# A nanobody against the helix and strand of a UPF0102 protein

A glutamate stood out from a helix of the target, UPF0102 protein HMPREF1628_08040 from Actinomycetaceae, within reach of all three CDR loops of the starting nanobody. All structures and outcomes described here were computed predictions, not experimental measurements.

Target sequence: MARTHRLGQVGEDLVAEYLTGLGWQILDRNYRRRGVELDIVARDPKRGIVFVEVKTRSARGAATAWESITEQKMRFLRRGAAVWLSEHERSGSVCMDAVVVKVRGSLADIEQRKGVL

Starting nanobody: DVQLVESGGGLVQAGGSLRLSCAASGFTISTASTYWGRQAPGKGREWVSGILRNGGRIAYASSVKGRFTISRDNAKNTLYLQMNNLKPEDTALYYCAKVDQSGGRLKAYWGQGTQVTVSS

Predicted complex (target, then binder):
């Protein structure tokens, strides 16, 4: 539990800085409401609001177990995006990205996959 | 007055190497997250590699892993990118950036960039 929490936090922090360095604006992080959870909500200068799912793995973890997003997870994320948009009095198309972070000691590898949902 | 000035770009044949430099002024490079990005003509911006502030975790994009090495020299206040085994798809304007936190928000500063052209 504590080790997994720390790894996930390292990944999210890295992704927030990664997106900021690309010129994105971080709008929200760790958004939680009943039945919804969003990792990062950001504004891409080109696409507008993007909901970003962060997947963080260690070099010792089983990478294949969480590489795909289930139908249930996709519905969960779409519901969360709708809740966030409603709370912020916004409408429009929903853009979702995933960013995979593989942490190996003091090193990390980052891969962003745009439009995954 | 934050400034980031990139140099070391140029024309190189595929398989070759280049070392980019980013001279920083207006801040101490070890106190901020710094990174290299690139933008090819007609394509979106791509994050390449970065060093996080305070202890310096290093991260690479998967497309450059094993070929590029980021480093910094704190005494010279300079960020480097060693690029080996260059490919035509590495052709881009390379820029460095500083990411800092101010008032609870992340903010980025960019240099003007240095052109890298890789011929086949």
């Amino acid at each position: 539990m504590a080790r997994t929490h720390r790894l996930g936090q390292v990944g999210e922090d890295l992704v927030a800085e990664y997106l900021t360095g690309l010129g994105w604006q971080i709008l929200d992080r760790n958004y939680r409401r009943r039945g919804v959870e969003l990792d990062i909500v950001a504004r891409d200068p080109k696409r507008g609001i993007v909901f970003v799912e962060v997947k963080t793995r260690s070099a010792r973890g089983a990478a294949t177990a969480w590489e795909s997003i289930t139908e249930q997870k996709m519905r969960f994320l779409r519901r969360g995006a709708a809740v966030w948009l409603s709370e912020h009095e916004r409408s429009g198309s929903v853009c979702m990205d995933a960013v995979v972070v593989k942490v190996r000691g003091s090193l990390a590898d980052i891969e962003q996959r745009k439009g995954v949902l | 007055d934050v400034q980031l000035v990139e140099s070391g770009g140029g024309l190189v044949q595929a398989g070759g190497s280049l070392r980019l430099s980013c001279a920083a002024s207006g801040f101490t490079i070890s106190t901020a997250s710094t990174y290299w990005g690139r933008q090819a003509p007609g394509k979106g911006r791509e994050w390449v590699s970065g060093i996080l502030r305070n202890g310096g975790r290093i991260a690479y994009a998967s497309s450059v892993k094993g070929r590029f090495t980021i480093s910094r020299d704190n005494a010279k206040n300079t960020l480097y990118l060693q690029m080996n085994n260059l490919k035509p798809e590495d052709t881009a304007l390379y820029y460095c950036a500083k990411v800092d936190q101010s008032g609870g928000r992340l903010k980025a500063y960019w240099g003007q960039g240095t052109q890298v052209t890789v011929s086949s």

Numbering runs sequentially along each chain and follows no antibody scheme. The glutamate was target Glu17, on a helix that also presented Val10, Leu14, Thr20 and Gly21. Alongside it, target Ser106 to Ile110 formed backbone hydrogen bonds with the binder's CDR2 and adjoining framework. Each variant was made by replacing binder residues in the running best.

## CDR3 and CDR1 along the helix

Leu106His/Lys107His altered CDR3, where Leu106 rested against target Ala16, Glu17 and Thr20, and Lys107 only grazed Thr20. Relative to the starting design, this variant was predicted to reduce binding. His106 met target Thr20 and Ile26, His107 stayed peripheral, and the losses elsewhere included the hydrogen bond from binder Tyr35 to target Gly21. A polar ring may have fitted the helix less well than leucine, although neither replacement was tested alone.

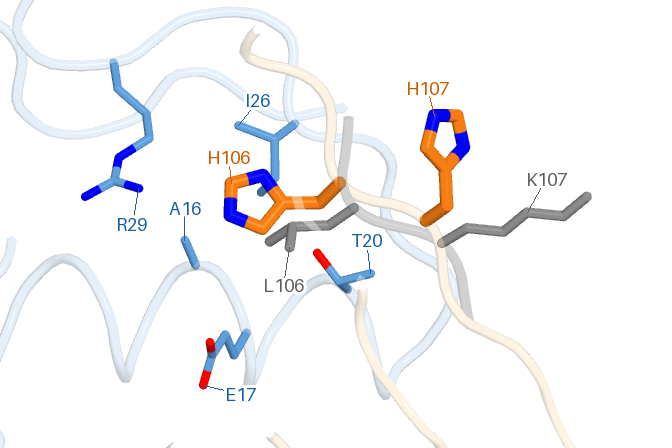
Leu106His/Lys107His, with old side chains in gray, new ones in orange, and target Ala16, Glu17, Thr20, Ile26 and Arg29 in blue. Each close-up shows one of several predicted models, with close polar atoms joined by dashes; some don't hold up in repeat predictions, and the text doesn't count them.

Tyr35Asp replaced the CDR1 tyrosine that lay over target Gly21 and hydrogen-bonded to its backbone. With this replacement, the modelled interaction was severely undermined. The nanobody could no longer be placed with confidence. Glycine leaves a flat patch that a ring can cover, and a short, charged aspartate probably could not fill that role.

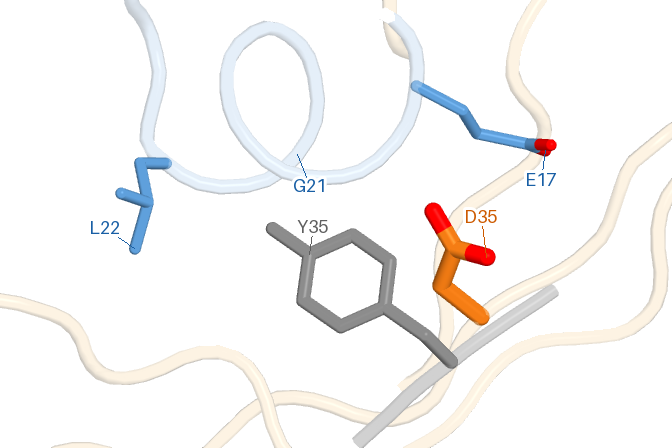
Tyr35Asp beside target Glu17, Gly21 and Leu22.

## CDR2 between helix and strand

In Arg57Ile/Lys107Leu, the outgoing arginine had touched target Val10 and Ser106 and hydrogen-bonded to the Gly105 backbone, while the lysine had skimmed Thr20. The prediction was an improvement, and this variant became the running best. Ile57 settled against target Leu14 and Ser106, binder Leu107 still hardly reached the target, and binder Arg53 lost its salt bridge to Glu17. Nonpolar packing at position 57 was a plausible source of the gain, but the two replacements arrived, and were carried forward, together.

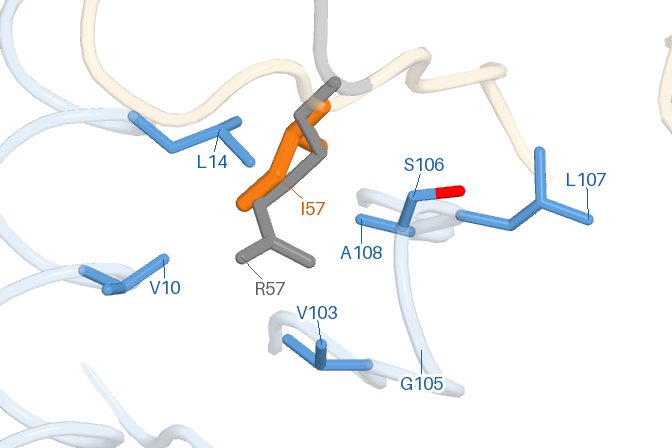
Arg57Ile among target Val10, Leu14, Val103 and Gly105 to Ala108.

Ile57Arg/Ile58Lys exchanged that isoleucine and its neighbour Ile58, which leaned on target Leu107 and paired its backbone with Ser106 and Ala108. In the model, the pair appeared to impair binding greatly. No reliable arrangement of the complex emerged. Arg57 had been compatible with the starting interface, so a further positive charge beside a target leucine was a reasonable, if unproven, suspect.

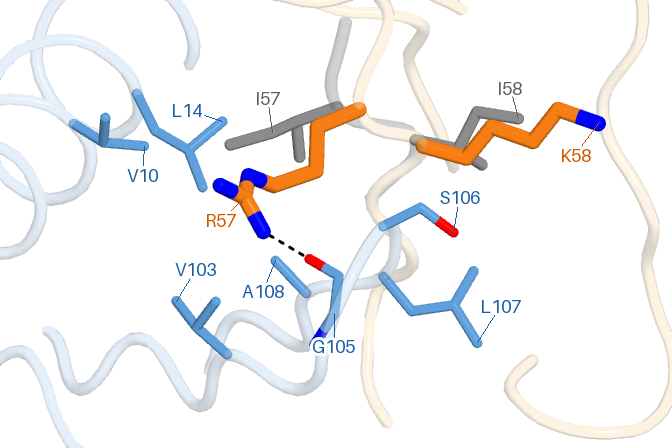
Ile57Arg/Ile58Lys with target Val10, Leu14, Val103 and Gly105 to Ala108.

Ile57Ser changed only the residue lying against target Leu14 and Ser106. The expected effect on affinity was strongly detrimental. The binding geometry was again uncertain. Isoleucine, and even the long stem of arginine, offered nonpolar surface to this part of the target, whereas serine was probably too small and polar.

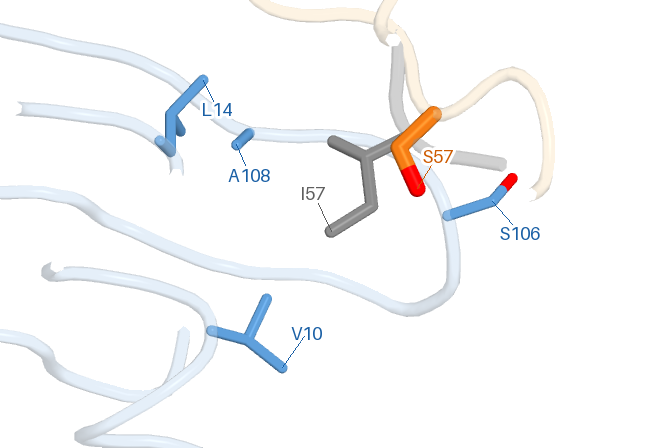
Ile57Ser near target Val10, Leu14, Ser106 and Ala108.

Asn54Ile replaced a residue in glancing contact with target Glu17. It did essentially nothing to predicted binding and was not kept. Ile54 reached target Asp13, while binder Tyr35 shifted its packing and hydrogen bond from Gly21 to Glu17. An added contact at the rim seemed to be worth little.

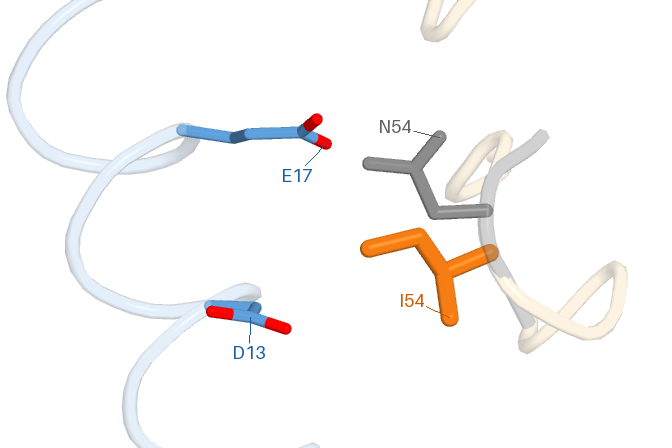
Asn54Ile beside target Asp13 and Glu17.

Ile58Tyr put a ring on the residue that paired with target Ser106 and Ala108 and touched Leu107. The computed interaction was undisturbed, and Ile58 stayed. Tyrosine preserved the backbone hydrogen bonds but gave up the contact with target Leu107, suggesting that the main chain mattered more here than that packing.

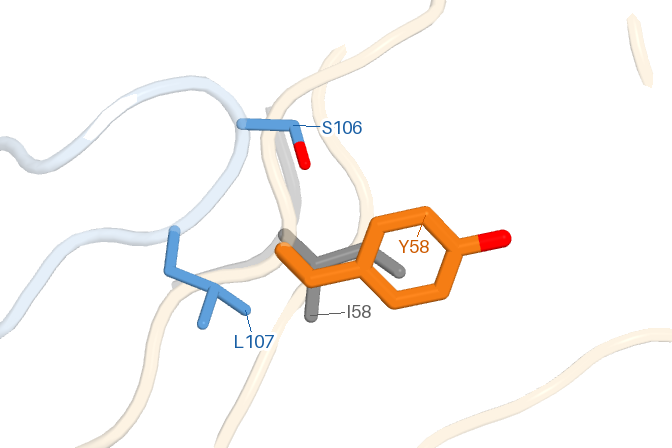
Ile58Tyr with target Ser106 and Leu107.

Gly56Ala/Ala59Arg enlarged two small residues: Gly56 had brushed target Ser106, and Ala59 had nestled against Ala108 and Ile110. The prediction was a regression from the running best. The nanobody sat differently, with Ala56 making no lasting contact and Arg59 only just reaching target Gly21 and Gly23. Arginine may have been too large for the space against the strand, though the loss of a flexible glycine could also have contributed.

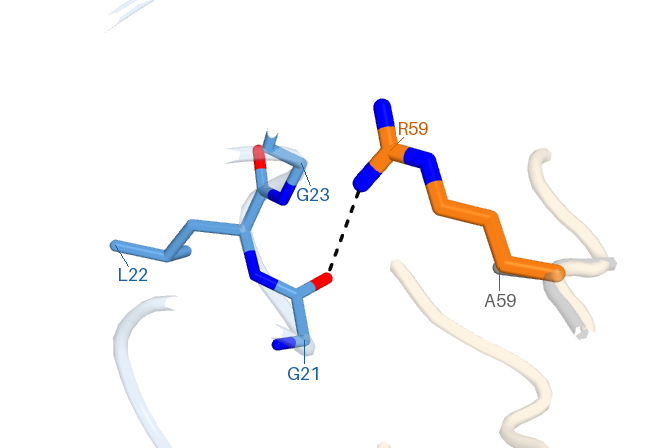
Ala59Arg near target Gly21, Leu22 and Gly23, with the old binder laid onto the new pose.

Asn54Lys/Ile58Leu changed the asparagine at the fringe of target Glu17 and the backbone-paired isoleucine beside target Leu107. The pair appeared to have no effect on modelled binding and was not carried forward. Lys54 found no steady partner, while Leu58 retained both the pairing and the packing, as might be expected from so similar a side chain.

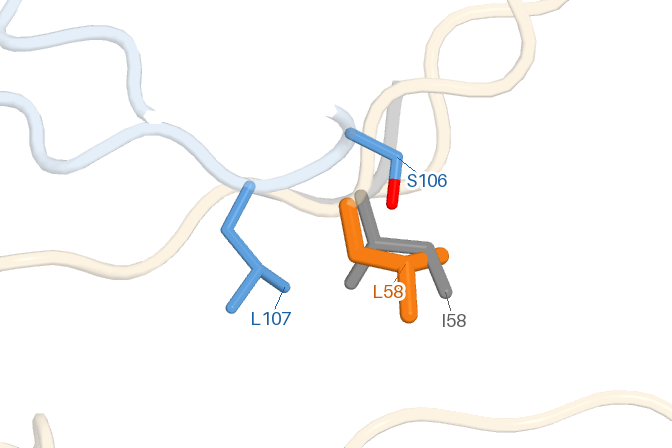
Ile58Leu beside target Ser106 and Leu107.

Ile58Trp placed the largest aromatic side chain at the same backbone-paired position, next to target Leu107. Its predicted effect on affinity was highly detrimental. The model gave no trustworthy placement for the binder. Since tyrosine had been tolerated, the likely difficulty was the extra bulk or shape of the fused rings.

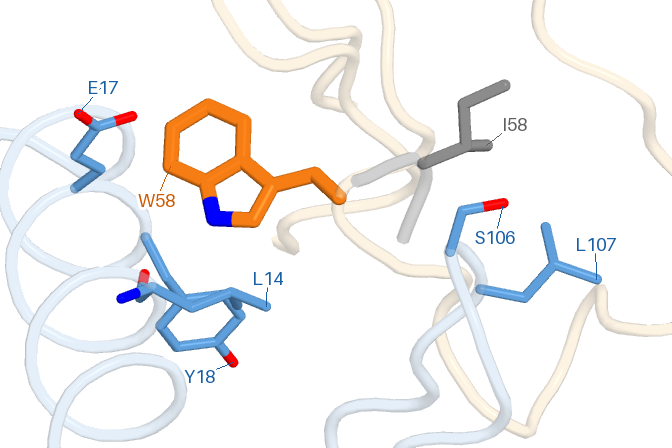
Ile58Trp laid onto the earlier design's pose, with target Leu14, Glu17, Tyr18, Ser106 and Leu107.

Ile58Val shortened the side chain on target Leu107 by one carbon. This did practically nothing to computed binding, so the running best stood. Val58 kept the isoleucine's contacts, binder Tyr35 moved from target Gly21 to Glu17, and binder Arg53 regained its salt bridge with that glutamate. Valine, which favors strands as isoleucine does, presumably supported the pairing equally well.

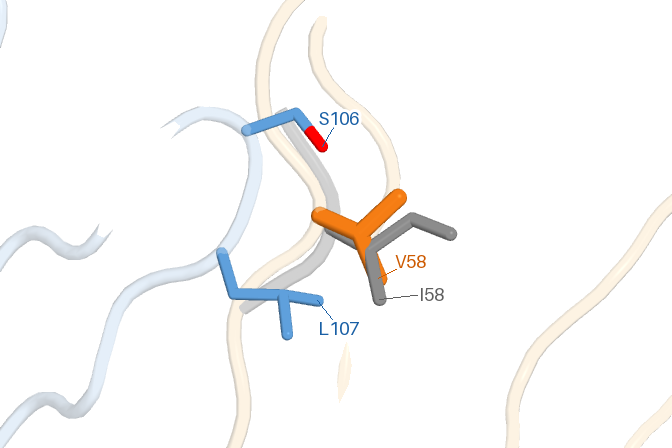
Ile58Val next to target Ser106 and Leu107.

## The helix face and its margins

Leu107Ala trimmed the binder's CDR3 leucine, which scarcely touched target Thr20. The predicted interaction was unaffected, and leucine was retained. Ala107 was just as marginal a contact. This indifference suggested that Ile57 had supplied the earlier gain from Arg57Ile/Lys107Leu.

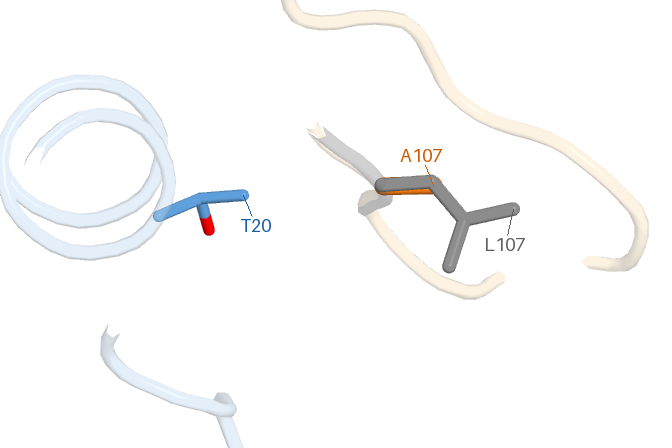
Binder Leu107Ala near target Thr20.

Tyr35Gly/Val99Ile removed the ring on target Gly21 and lengthened a CDR3 valine lying against Glu17 and Thr20. The model placed this variant a step behind the running best. Gly35 had no stable contact, whereas Ile99 kept both of valine's partners. The missing tyrosine was the likelier cause, in keeping with Tyr35Asp, although a cost from Ile99 could not be excluded.

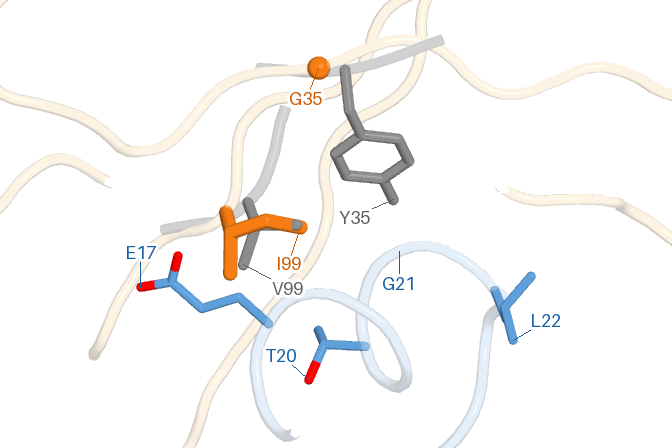
Tyr35Gly/Val99Ile with target Glu17, Thr20, Gly21 and Leu22.

Gly56Asp added a charge where the binder lightly brushed target Ser106. It appeared to leave predicted binding unchanged and was not adopted. Asp56 made the same faint contact, so its carboxylate probably faced solvent.

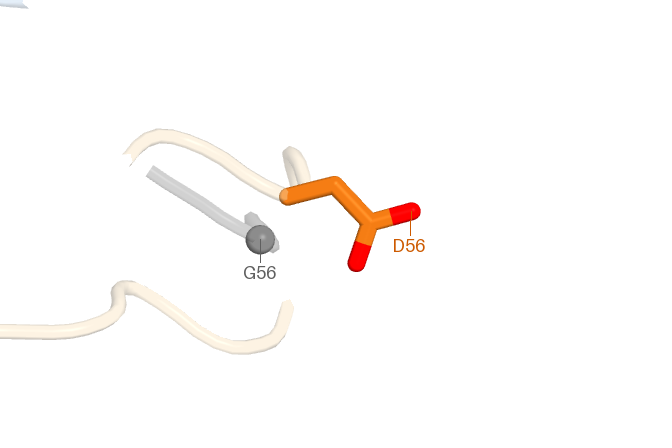
Gly56Asp, with no target residue close enough to be drawn.

## Around target Glu17

Ser33Arg/Asn54His replaced a CDR1 serine hydrogen-bonded to target Glu17, along with the asparagine that skirted the same residue. The expected effect on affinity was sharply detrimental. Arg33 lay against Glu17 and formed a salt bridge with it, but binder Val99 and Leu106 lost their hold on that glutamate, and His54 had no consistent contact. An exposed ion pair may not have repaid the lost CDR3 packing, though the two replacements were not separated.

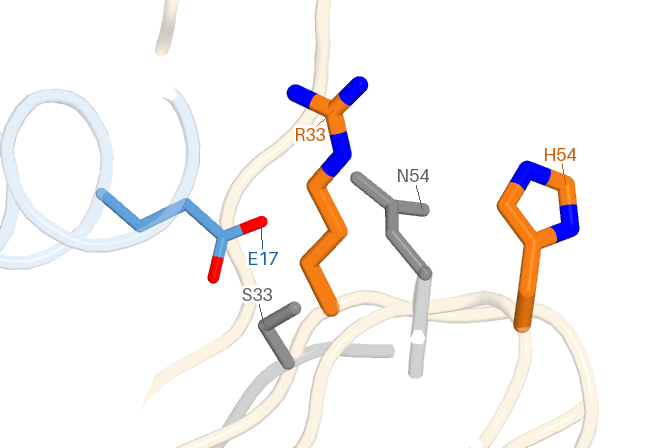
Ser33Arg/Asn54His around target Glu17.

Ser33Asp exchanged the same serine, with its hydrogen bond to target Glu17, for an acid. With this replacement the modelled interaction was reinforced, and the variant became the running best. Asp33 sat near the like charges of target Asp13 and Glu17, so its own contacts did not explain the gain. Elsewhere, binder Tyr35 added packing on target Glu17 and a hydrogen bond to Thr20, and binder Trp47 gained a hydrogen bond to Glu17. In exchange, binder Trp47 left target Leu22, Ala59 left target Ile110, and Tyr60 lost its backbone bond to target Ala108. The benefit may have come indirectly from this resettling of the interface.

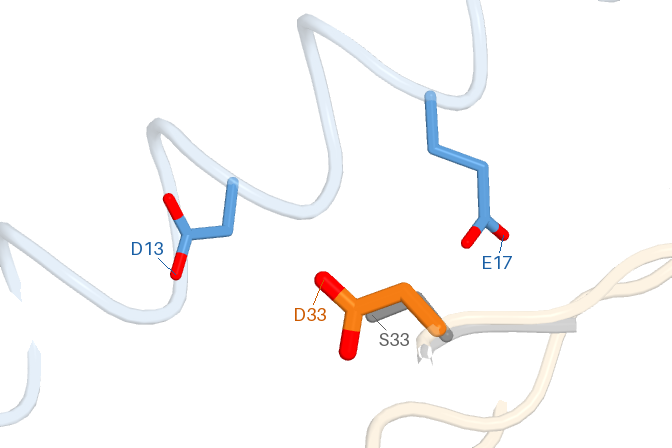
Ser33Asp near target Asp13 and Glu17, with the old binder laid onto the new pose.

Tyr35Asn/Ala59Val changed the tyrosine that now engaged target Glu17, Thr20 and Gly21, and the alanine tucked against target Leu14 and Ala108. Relative to the running best, this variant greatly reduced predicted binding. No dependable binding mode was found. Asparagine lacked the ring's reach and valine may have crowded the strand; either or both could have been responsible.

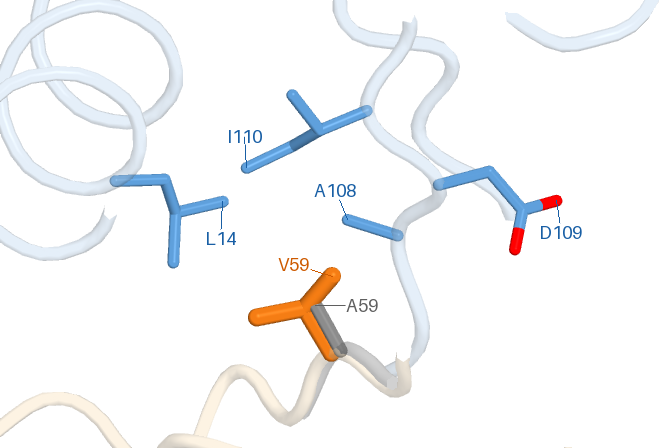
Ala59Val among target Leu14, Ala108, Asp109 and Ile110.

Val99Asp replaced the CDR3 valine resting on target Glu17. In the model it appeared to impair binding severely. Asp99 hydrogen-bonded to target Thr20, but binder Tyr35 lost its own bond to that threonine, and binder Trp47 lost both its packing and its hydrogen bond with Glu17. A carboxylate here probably repelled the glutamate and competed with the tyrosine.

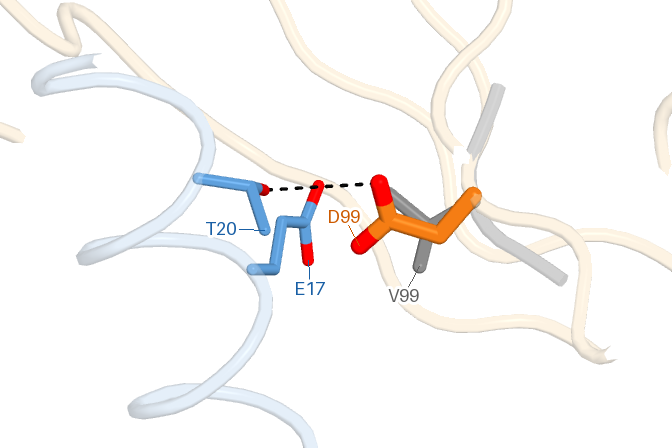
Val99Asp beside target Glu17 and Thr20.

## The interface as a whole

The overall best design carried Ser33Asp/Arg57Ile/Lys107Leu. It was predicted to bind far better than the starting nanobody, with moderate confidence in the modelled interface.

Final nanobody: DVQLVESGGGLVQAGGSLRLSCAASGFTISTADTYWGRQAPGKGREWVSGILRNGGIIAYASSVKGRFTISRDNAKNTLYLQMNNLKPEDTALYYCAKVDQSGGRLLAYWGQGTQVTVSS

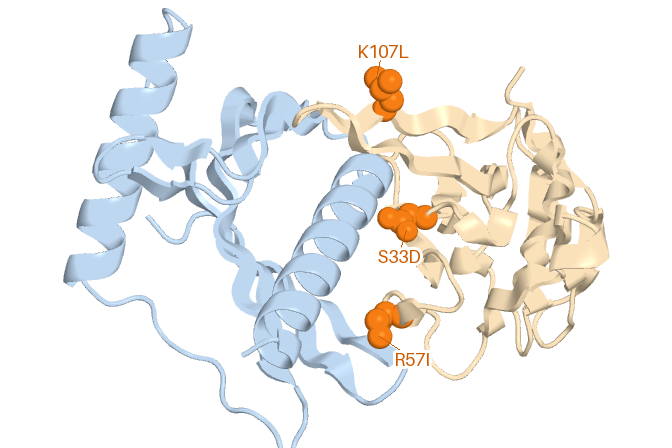
The whole final complex, with the target in pale blue, the binder in pale orange, and side chains that differ from the start as orange spheres.

The predictions favored a binder that covered the target's helix while pairing with the neighbouring strand. On the helix, that meant an aromatic, hydrogen-bonding Tyr35 over target Glu17, Thr20 and Gly21, supported by binder Trp47 and nonpolar side chains at 99 and 106. Aspartate was preferred to serine at binder position 33 despite the nearby acids, a preference that charge alone would not have suggested.

Toward the strand, the predictions favored a hydrophobic isoleucine at binder position 57, intact backbone pairing at 58 with isoleucine, leucine, valine or tyrosine, and probably a small residue at 59, which was only changed in pairs. Binder positions 54, 56 and 107 tolerated some change but showed no gain of their own. The replacements to avoid were serine at 57, tryptophan at 58, aspartate at 99 and those that removed Tyr35. On the weaker evidence of paired replacements, the predictions also disfavored arginine at 33, lysine at 58 and histidine at 106.